The starting design is an antibody Fv whose heavy and light variable domains sit against a largely helical patch of the target, an antirestriction protein.

Target sequence: MTLPPKIEANLVPEDQRLSVLPHFFGFAQMLRAEALTFGYMAKLSIDYTGGYWHYYKLDNGGFYMAPAIDTPMRVEWIGNGYQGTMSSDAAGIVATLFAINQLADELRTDAMVELYHALLDFGTEHAEQAAILSAID

Starting design: VH: EVQLVQSGAEVKKPGSSVKVSCKASGGTFRNSLISWVRQAPGQGLEWMGAIMLRYDIINYAQKFQGRVTITADESTSTAYMELSSLRSEDTAVYYCARRDASEDDRTYWGQGTLVTVSS VL: NFMLTQPHSVSESPGKTVTISCTRSSGSLEFVTFQWYQQRPGSAPTTVIYEDDKRPSGVPDRFSGSIDSSSNSASLTISGLKTEDEADYYCQSFDFVKFKSVFGGGTKLTVL

All structures and binding effects described here are computed predictions rather than measurements. Numbering runs sequentially along each chain, not by an antibody scheme, and binder residues are labeled heavy or light.

Target Phe27 is surrounded by heavy Leu33, Arg99 and Ala101 and light Glu51 and Phe96. The heavy loops also cover target Leu18, Ala28, Met30 and Leu31, while the light loops meet target Ser19, Pro22 and His23. Salt bridges join heavy Arg54 to target Glu34 and light Glu30 to target Lys57.

The first mutant combines heavy Asp100Val, heavy Ser102Tyr and light Glu51Leu. Both original heavy residues, in CDR-H3, only graze target Phe27 and Ala28, whereas light Glu51 in CDR-L2 lies against target Gly26 and Phe27 and hydrogen-bonds to the latter's backbone. The mutant is predicted to bind more loosely than the starting design. It has no reliable pose. Leucine cannot make the glutamate's hydrogen bond, which may matter, but the three effects cannot be separated.

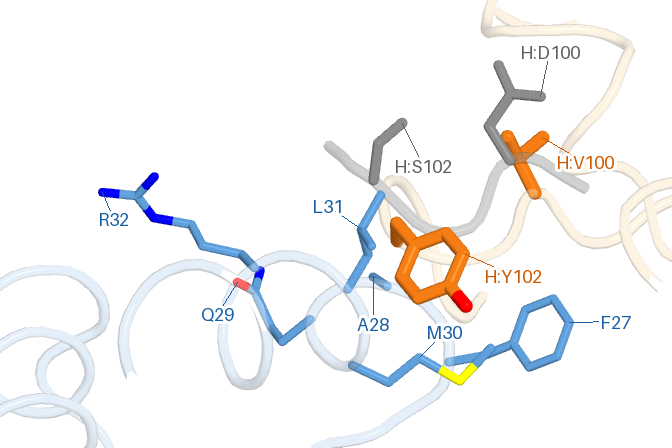
Heavy Ser102Tyr and Asp100Val are shown near target Phe27, Ala28 and their neighbors, with old side chains gray, new ones orange and target residues blue. These views use one predicted model apiece and draw its polar contacts as dashes; the text follows the consensus of the predictions, so the two can differ.

Heavy Asn31Arg, heavy Tyr55Arg and light Phe96Tyr are next made on the starting design. Heavy Asn31 touches target Leu31, heavy Tyr55 covers target Leu18 and Met30, and light Phe96 meets target Ser19, Pro22 and Phe27. With these mutations in place, the modeled binder appears to underperform the start. Its placement is uncertain, though adding charge or polarity against mostly nonpolar partners is a plausible cost.

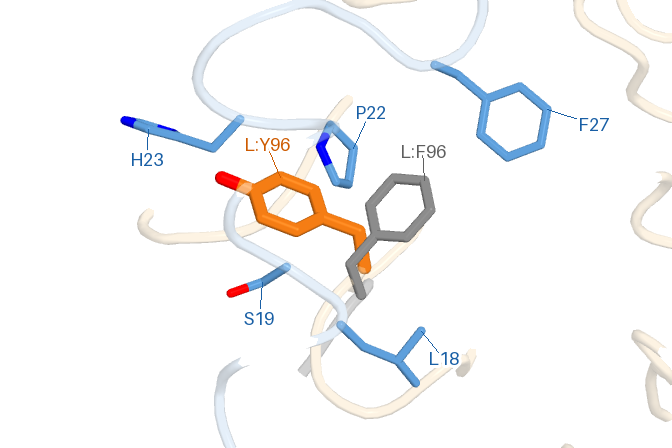
Light Phe96Tyr is overlaid on the earlier design's pose, near target Ser19, Pro22 and Phe27.

Heavy Asn31Leu alone changes the CDR-H1 residue that rests on target Leu31. This mutant falls short of the starting design in predicted binding. No dependable pose emerges, and the original contact does not explain the loss, since leucine would seem to suit a leucine partner.

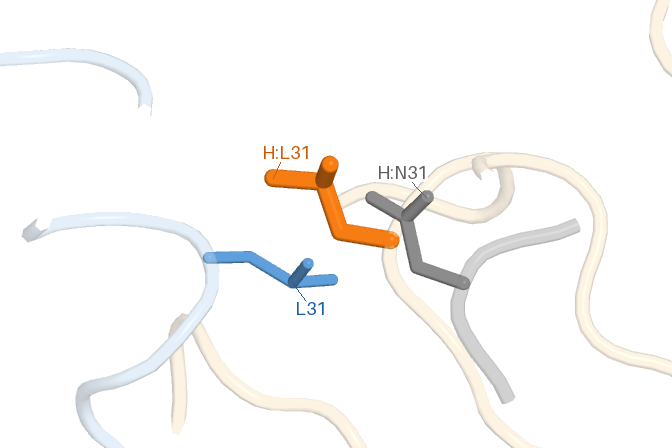
Heavy Asn31Leu is shown beside target Leu31.

Heavy Leu33Met, heavy Arg54Ser and light Glu30Asp together alter a contact with target Phe27 and the salt bridges to target Glu34 and Lys57, respectively. In the calculation, the mutant behaves as a poorer binder than the start. Its contacts cannot be assigned with confidence. Serine has no charge and aspartate has less reach than glutamate, so either bridge could suffer.

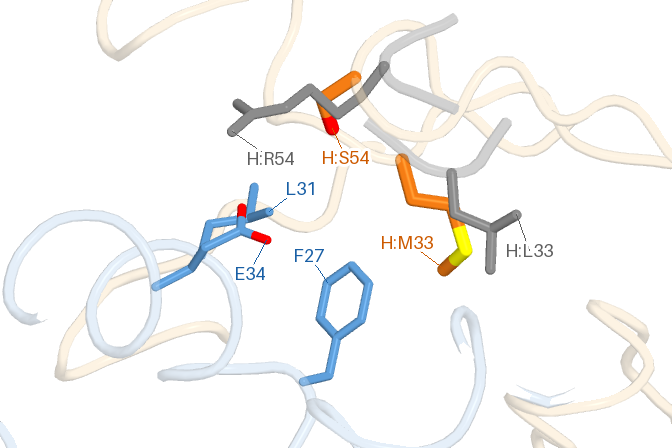
Heavy Arg54Ser and Leu33Met are shown with target Phe27, Leu31 and Glu34.

Light Phe99Leu replaces a CDR-L3 ring that only brushes target Leu18. Compared with the starting design, it is predicted to reduce affinity. The mutant's pose is unresolved, and so faint an original contact does not account for the result.

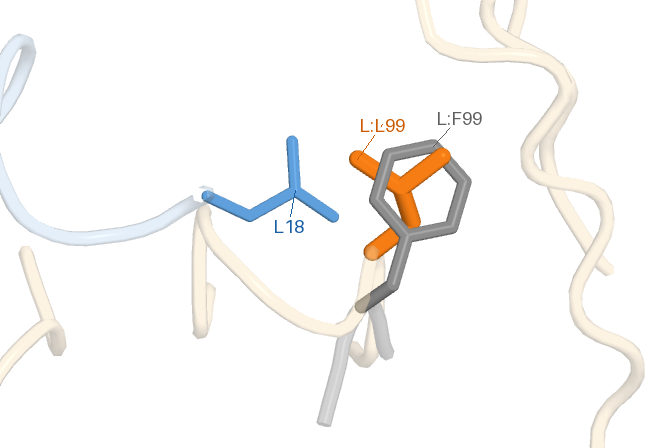
Light Phe99Leu is overlaid on the earlier design's pose, next to target Leu18.

Heavy Arg54Lys keeps the positive charge of the CDR-H2 residue paired with target Glu34. The modeled complex suggests that binding is about unchanged, and the starting design is retained. Lysine preserves the salt bridge and touches target Leu31, while heavy Ala101 loses contact with target Met30. Either long cation appears to serve similarly here.

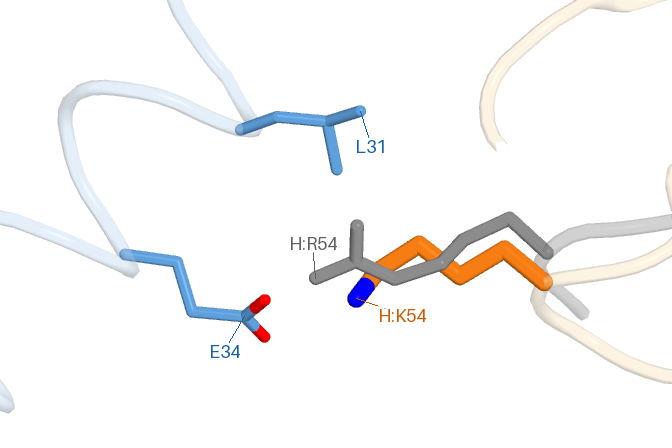
Heavy Arg54Lys is shown with target Leu31 and Glu34.

Heavy Arg54Tyr replaces the same partner of target Glu34 with a neutral aromatic residue. Binding is predicted to be tighter than at the start, making this the best design so far. Tyrosine hydrogen-bonds to target Glu34 and lies against target Leu31, and heavy Met52 gains contact with target Met30. Because lysine also reaches that leucine without a net benefit, the advantage may come from the broad, rigid ring or the added packing nearby.

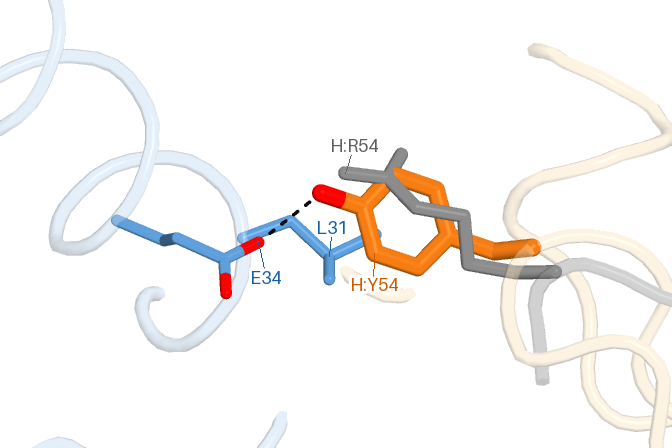
Heavy Arg54Tyr is shown with target Leu31 and Glu34.

Heavy Tyr54Met then exchanges that tyrosine, with its contacts to target Leu31 and Glu34, for a flexible nonpolar side chain. With methionine in place, the binder is expected to fall far below the best design so far, so tyrosine stays. No trustworthy pose is available. Taken together, the substitutions here suggest that hydrophobicity is insufficient without a polar group that reaches target Glu34.

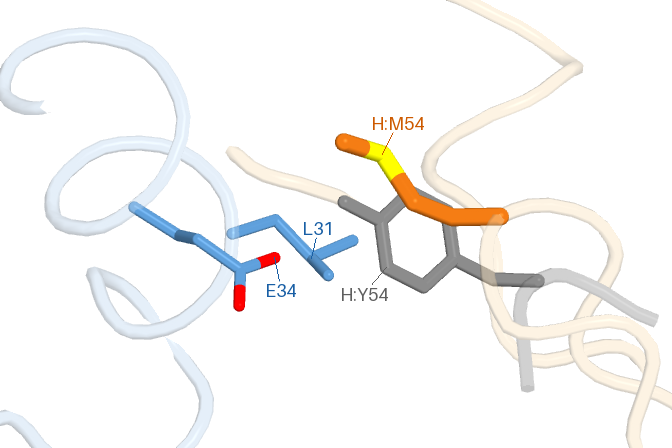
Heavy Tyr54Met is shown with target Leu31 and Glu34.

Another mutant carries heavy Arg99Trp, light Phe96Met and light Val97Ser. Heavy Arg99 rests on target Phe27, light Phe96 contacts target Ser19, Pro22 and Phe27, and light Val97 skims target Asp15 and Ser19. This combination greatly underperforms the best design so far in computed binding. It cannot be placed reliably. Reshaping both sides of the site for target Phe27 may spoil the fit, although no single mutation can be blamed.

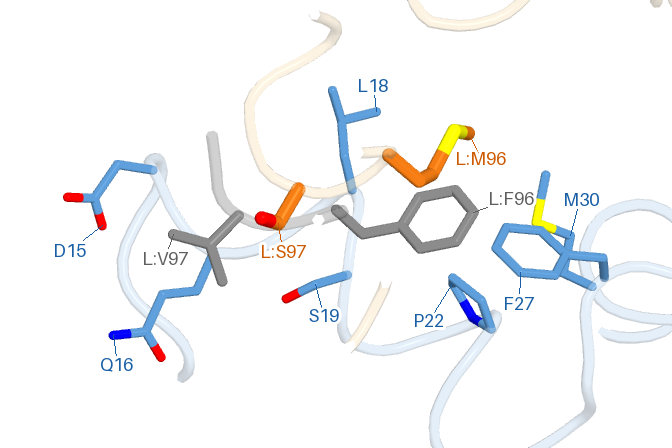
Light Phe96Met and Val97Ser are shown with target residues including Asp15, Ser19, Pro22 and Phe27.

Heavy Asp105Trp changes a CDR-H3 residue that now both touches target Ala28 and hydrogen-bonds to its backbone. The mutant is modeled as a much weaker binder than the best design so far. Its geometry is uncertain, but an indole may be too bulky so close to the target backbone.

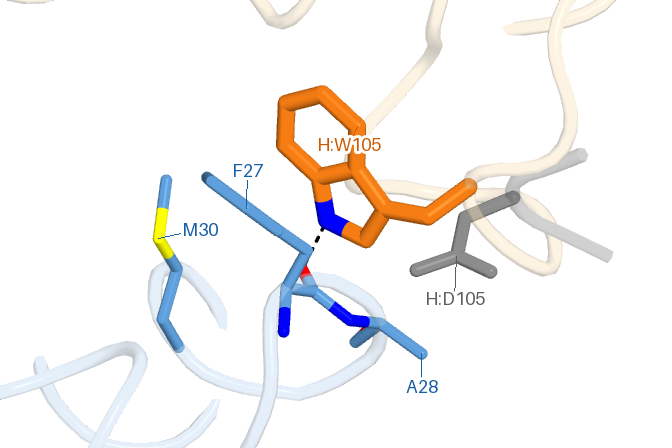
Heavy Asp105Trp is shown with target Phe27, Ala28 and Met30.

Heavy Arg99Ser shortens the CDR-H3 side chain lying against target Phe27. Relative to the best design so far, it is predicted to reduce affinity sharply. There is no reliable pose to inspect. In this setting, serine probably leaves uncovered a part of the target ring that arginine can reach.

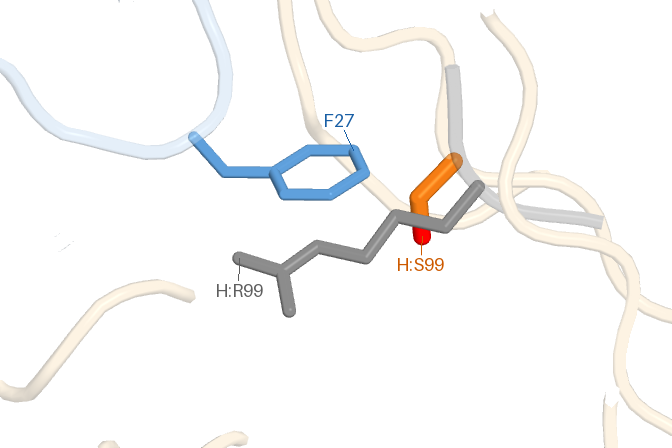
Heavy Arg99Ser is shown beside target Phe27.

Heavy Asp105Thr puts a small, neutral, branched residue in place of the aspartate bonded to the backbone of target Ala28. The modeled complex suggests much tighter binding than in the best design so far, and the mutation is carried forward with heavy Tyr54. Threonine gives up the hydrogen bond but nestles against target Phe27 and Ala28. Its compact shape and methyl group may suit this spot better than a carboxylate or a large ring.

The surrounding contacts shift too. Heavy Tyr55 reaches target Pro22, and light Phe94 and Phe96 reach target Phe27 and Gly26, respectively. Light Phe31 and Phe96 leave target Ser19, and light Glu51 loses its hydrogen bond to the target backbone.

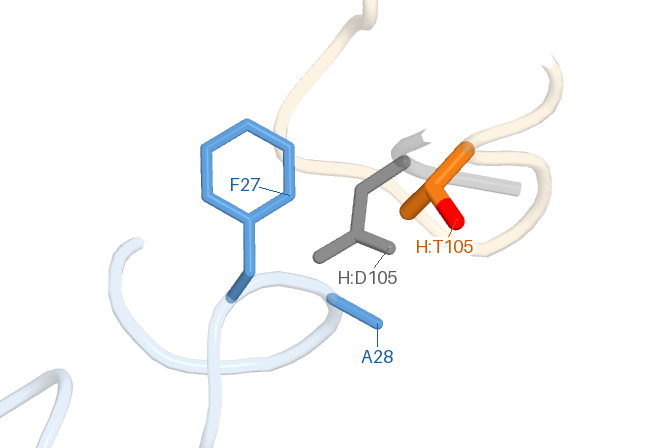
Heavy Asp105Thr is shown with target Phe27 and Ala28.

Heavy Met52Phe, heavy Ile57Asn and light Phe31Asp are introduced together. In CDR-H2, heavy Met52 contacts target Met30 and heavy Ile57 now only grazes target Leu18, while light Phe31 in CDR-L1 leans on target His23. Binding is predicted to be tighter than in the best design so far, and all three are kept.

Heavy Phe52 spans target Phe27 and Met30, heavy Asn57 stays at the fringe of target Leu18, and light Asp31 hydrogen-bonds to target His23. Light Val97 gains contact with target Ser19 and Pro22, while heavy Tyr55 and light Phe99 lose that proline. The wider aromatic packing and the new hydrogen bond could each contribute, but neither is tested alone.

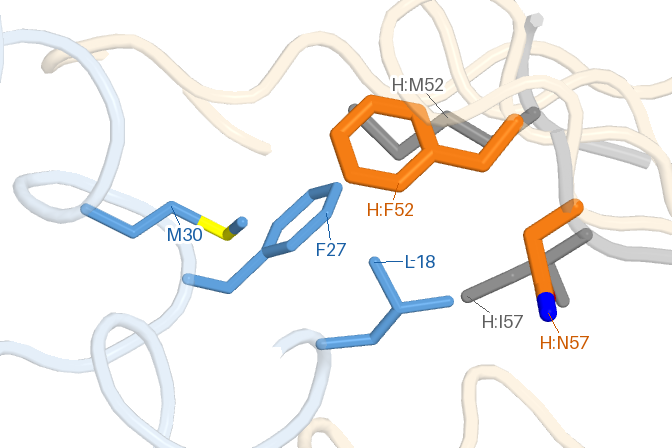
Heavy Met52Phe and Ile57Asn are shown with target Leu18, Phe27 and Met30.

Heavy Ser102Gly and light Asp31Glu remove a side chain at the edge of target Phe27 and Ala28 and lengthen the one bonded to target His23. With both in place, the modeled binder appears far weaker than the best design so far. Heavy Gly102 forms a backbone-to-backbone hydrogen bond with target Ala28, and light Glu31 both bonds to and rests against target His23. Light Phe96 trades target Gly26 for Phe27, heavy Ala101 loses target Met30, and light Phe94 loses target Phe27. These mixed changes do not readily explain so large a drop, though the greater flexibility of both new residues may carry a cost.

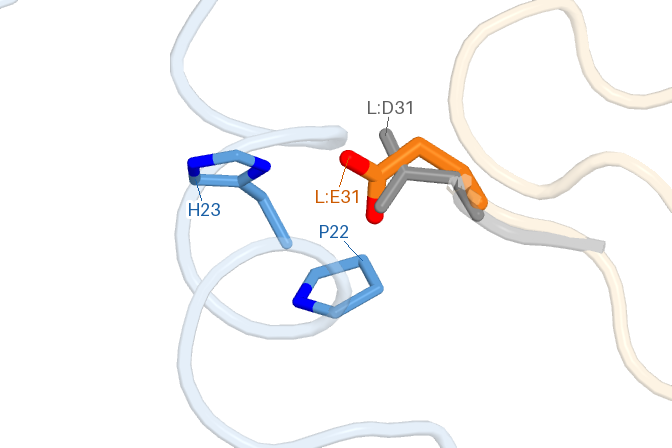
Light Asp31Glu is shown with target Pro22 and His23.

Heavy Arg99Ser is then paired with light Phe99Trp. Beforehand, heavy Arg99 touches target Phe27, and light Phe99 has come to lie on target Phe27 and Met30. This mutant outperforms the best design so far in predicted binding, and both mutations are retained.

Heavy Ser99 scarcely reaches target Phe27, while light Trp99 covers target Leu18, Phe27 and Met30 and hydrogen-bonds to the backbone of that leucine. Light Glu30 gains target His23 and light Phe96 trades target Gly26 for Phe27, while light Phe94 and Val97 lose target Phe27 and Pro22, respectively. Heavy Arg99Ser alone is strongly unfavorable in the earlier setting, so the indole may compensate for it. Other positions have also changed since then, however, and the credit cannot be assigned.

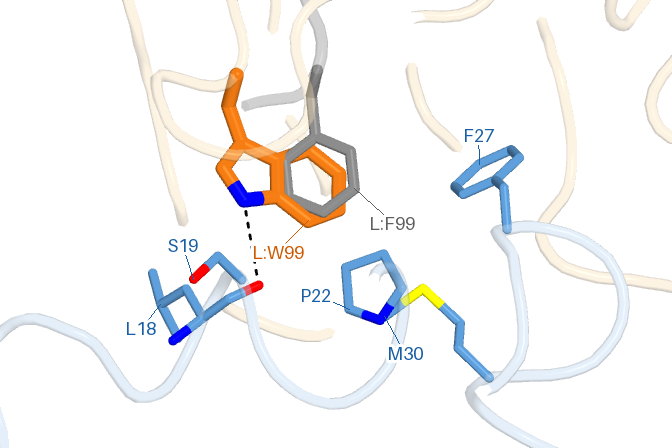
Light Phe99Trp is shown with target Leu18, Ser19, Pro22, Phe27 and Met30.

This mutant is the best overall and is predicted to bind far better than the start. It carries heavy Met52Phe, Arg54Tyr, Ile57Asn, Arg99Ser and Asp105Thr, with light Phe31Asp and Phe99Trp.

Final design: VH: EVQLVQSGAEVKKPGSSVKVSCKASGGTFRNSLISWVRQAPGQGLEWMGAIFLYYDNINYAQKFQGRVTITADESTSTAYMELSSLRSEDTAVYYCARSDASEDTRTYWGQGTLVTVSS VL: NFMLTQPHSVSESPGKTVTISCTRSSGSLEDVTFQWYQQRPGSAPTTVIYEDDKRPSGVPDRFSGSIDSSSNSASLTISGLKTEDEADYYCQSFDFVKWKSVFGGGTKLTVL

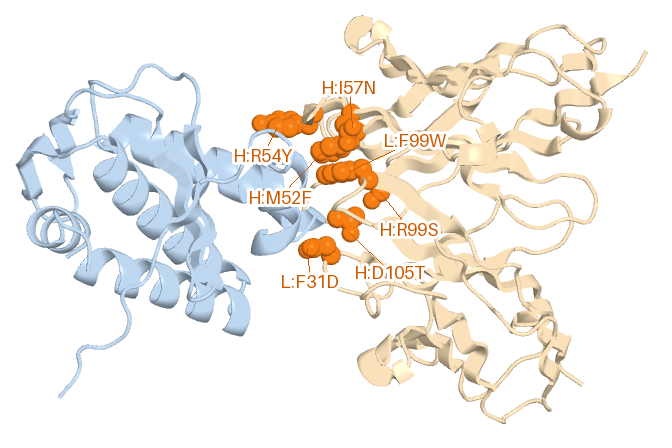
The whole final complex is shown with the target pale blue, the binder pale orange and side chains that differ from the start as orange spheres.

The predictions favor a binder that covers the nonpolar patch of target Leu18, Phe27, Met30 and Leu31. Aromatic residues at heavy 52 and 55 and light 96 and 99 supply much of this cover, alongside the smaller heavy Leu33 and Ala101. The clearest single-position preferences are tyrosine at heavy 54, offering a ring to target Leu31 and a hydroxyl to target Glu34, and compact, neutral threonine at heavy 105, beside target Phe27 and Ala28. Light Asp31 facing target His23 and light Trp99 reaching the backbone of target Leu18 are favored too, though only as parts of combinations.

The predictions disfavor methionine at heavy 54, a bulky ring at heavy 105, leucine at heavy 31 or light 99, and the pairing of heavy Gly102 with light Glu31. Shortening heavy Arg99 appears acceptable only in a setting where other residues cover target Phe27 well.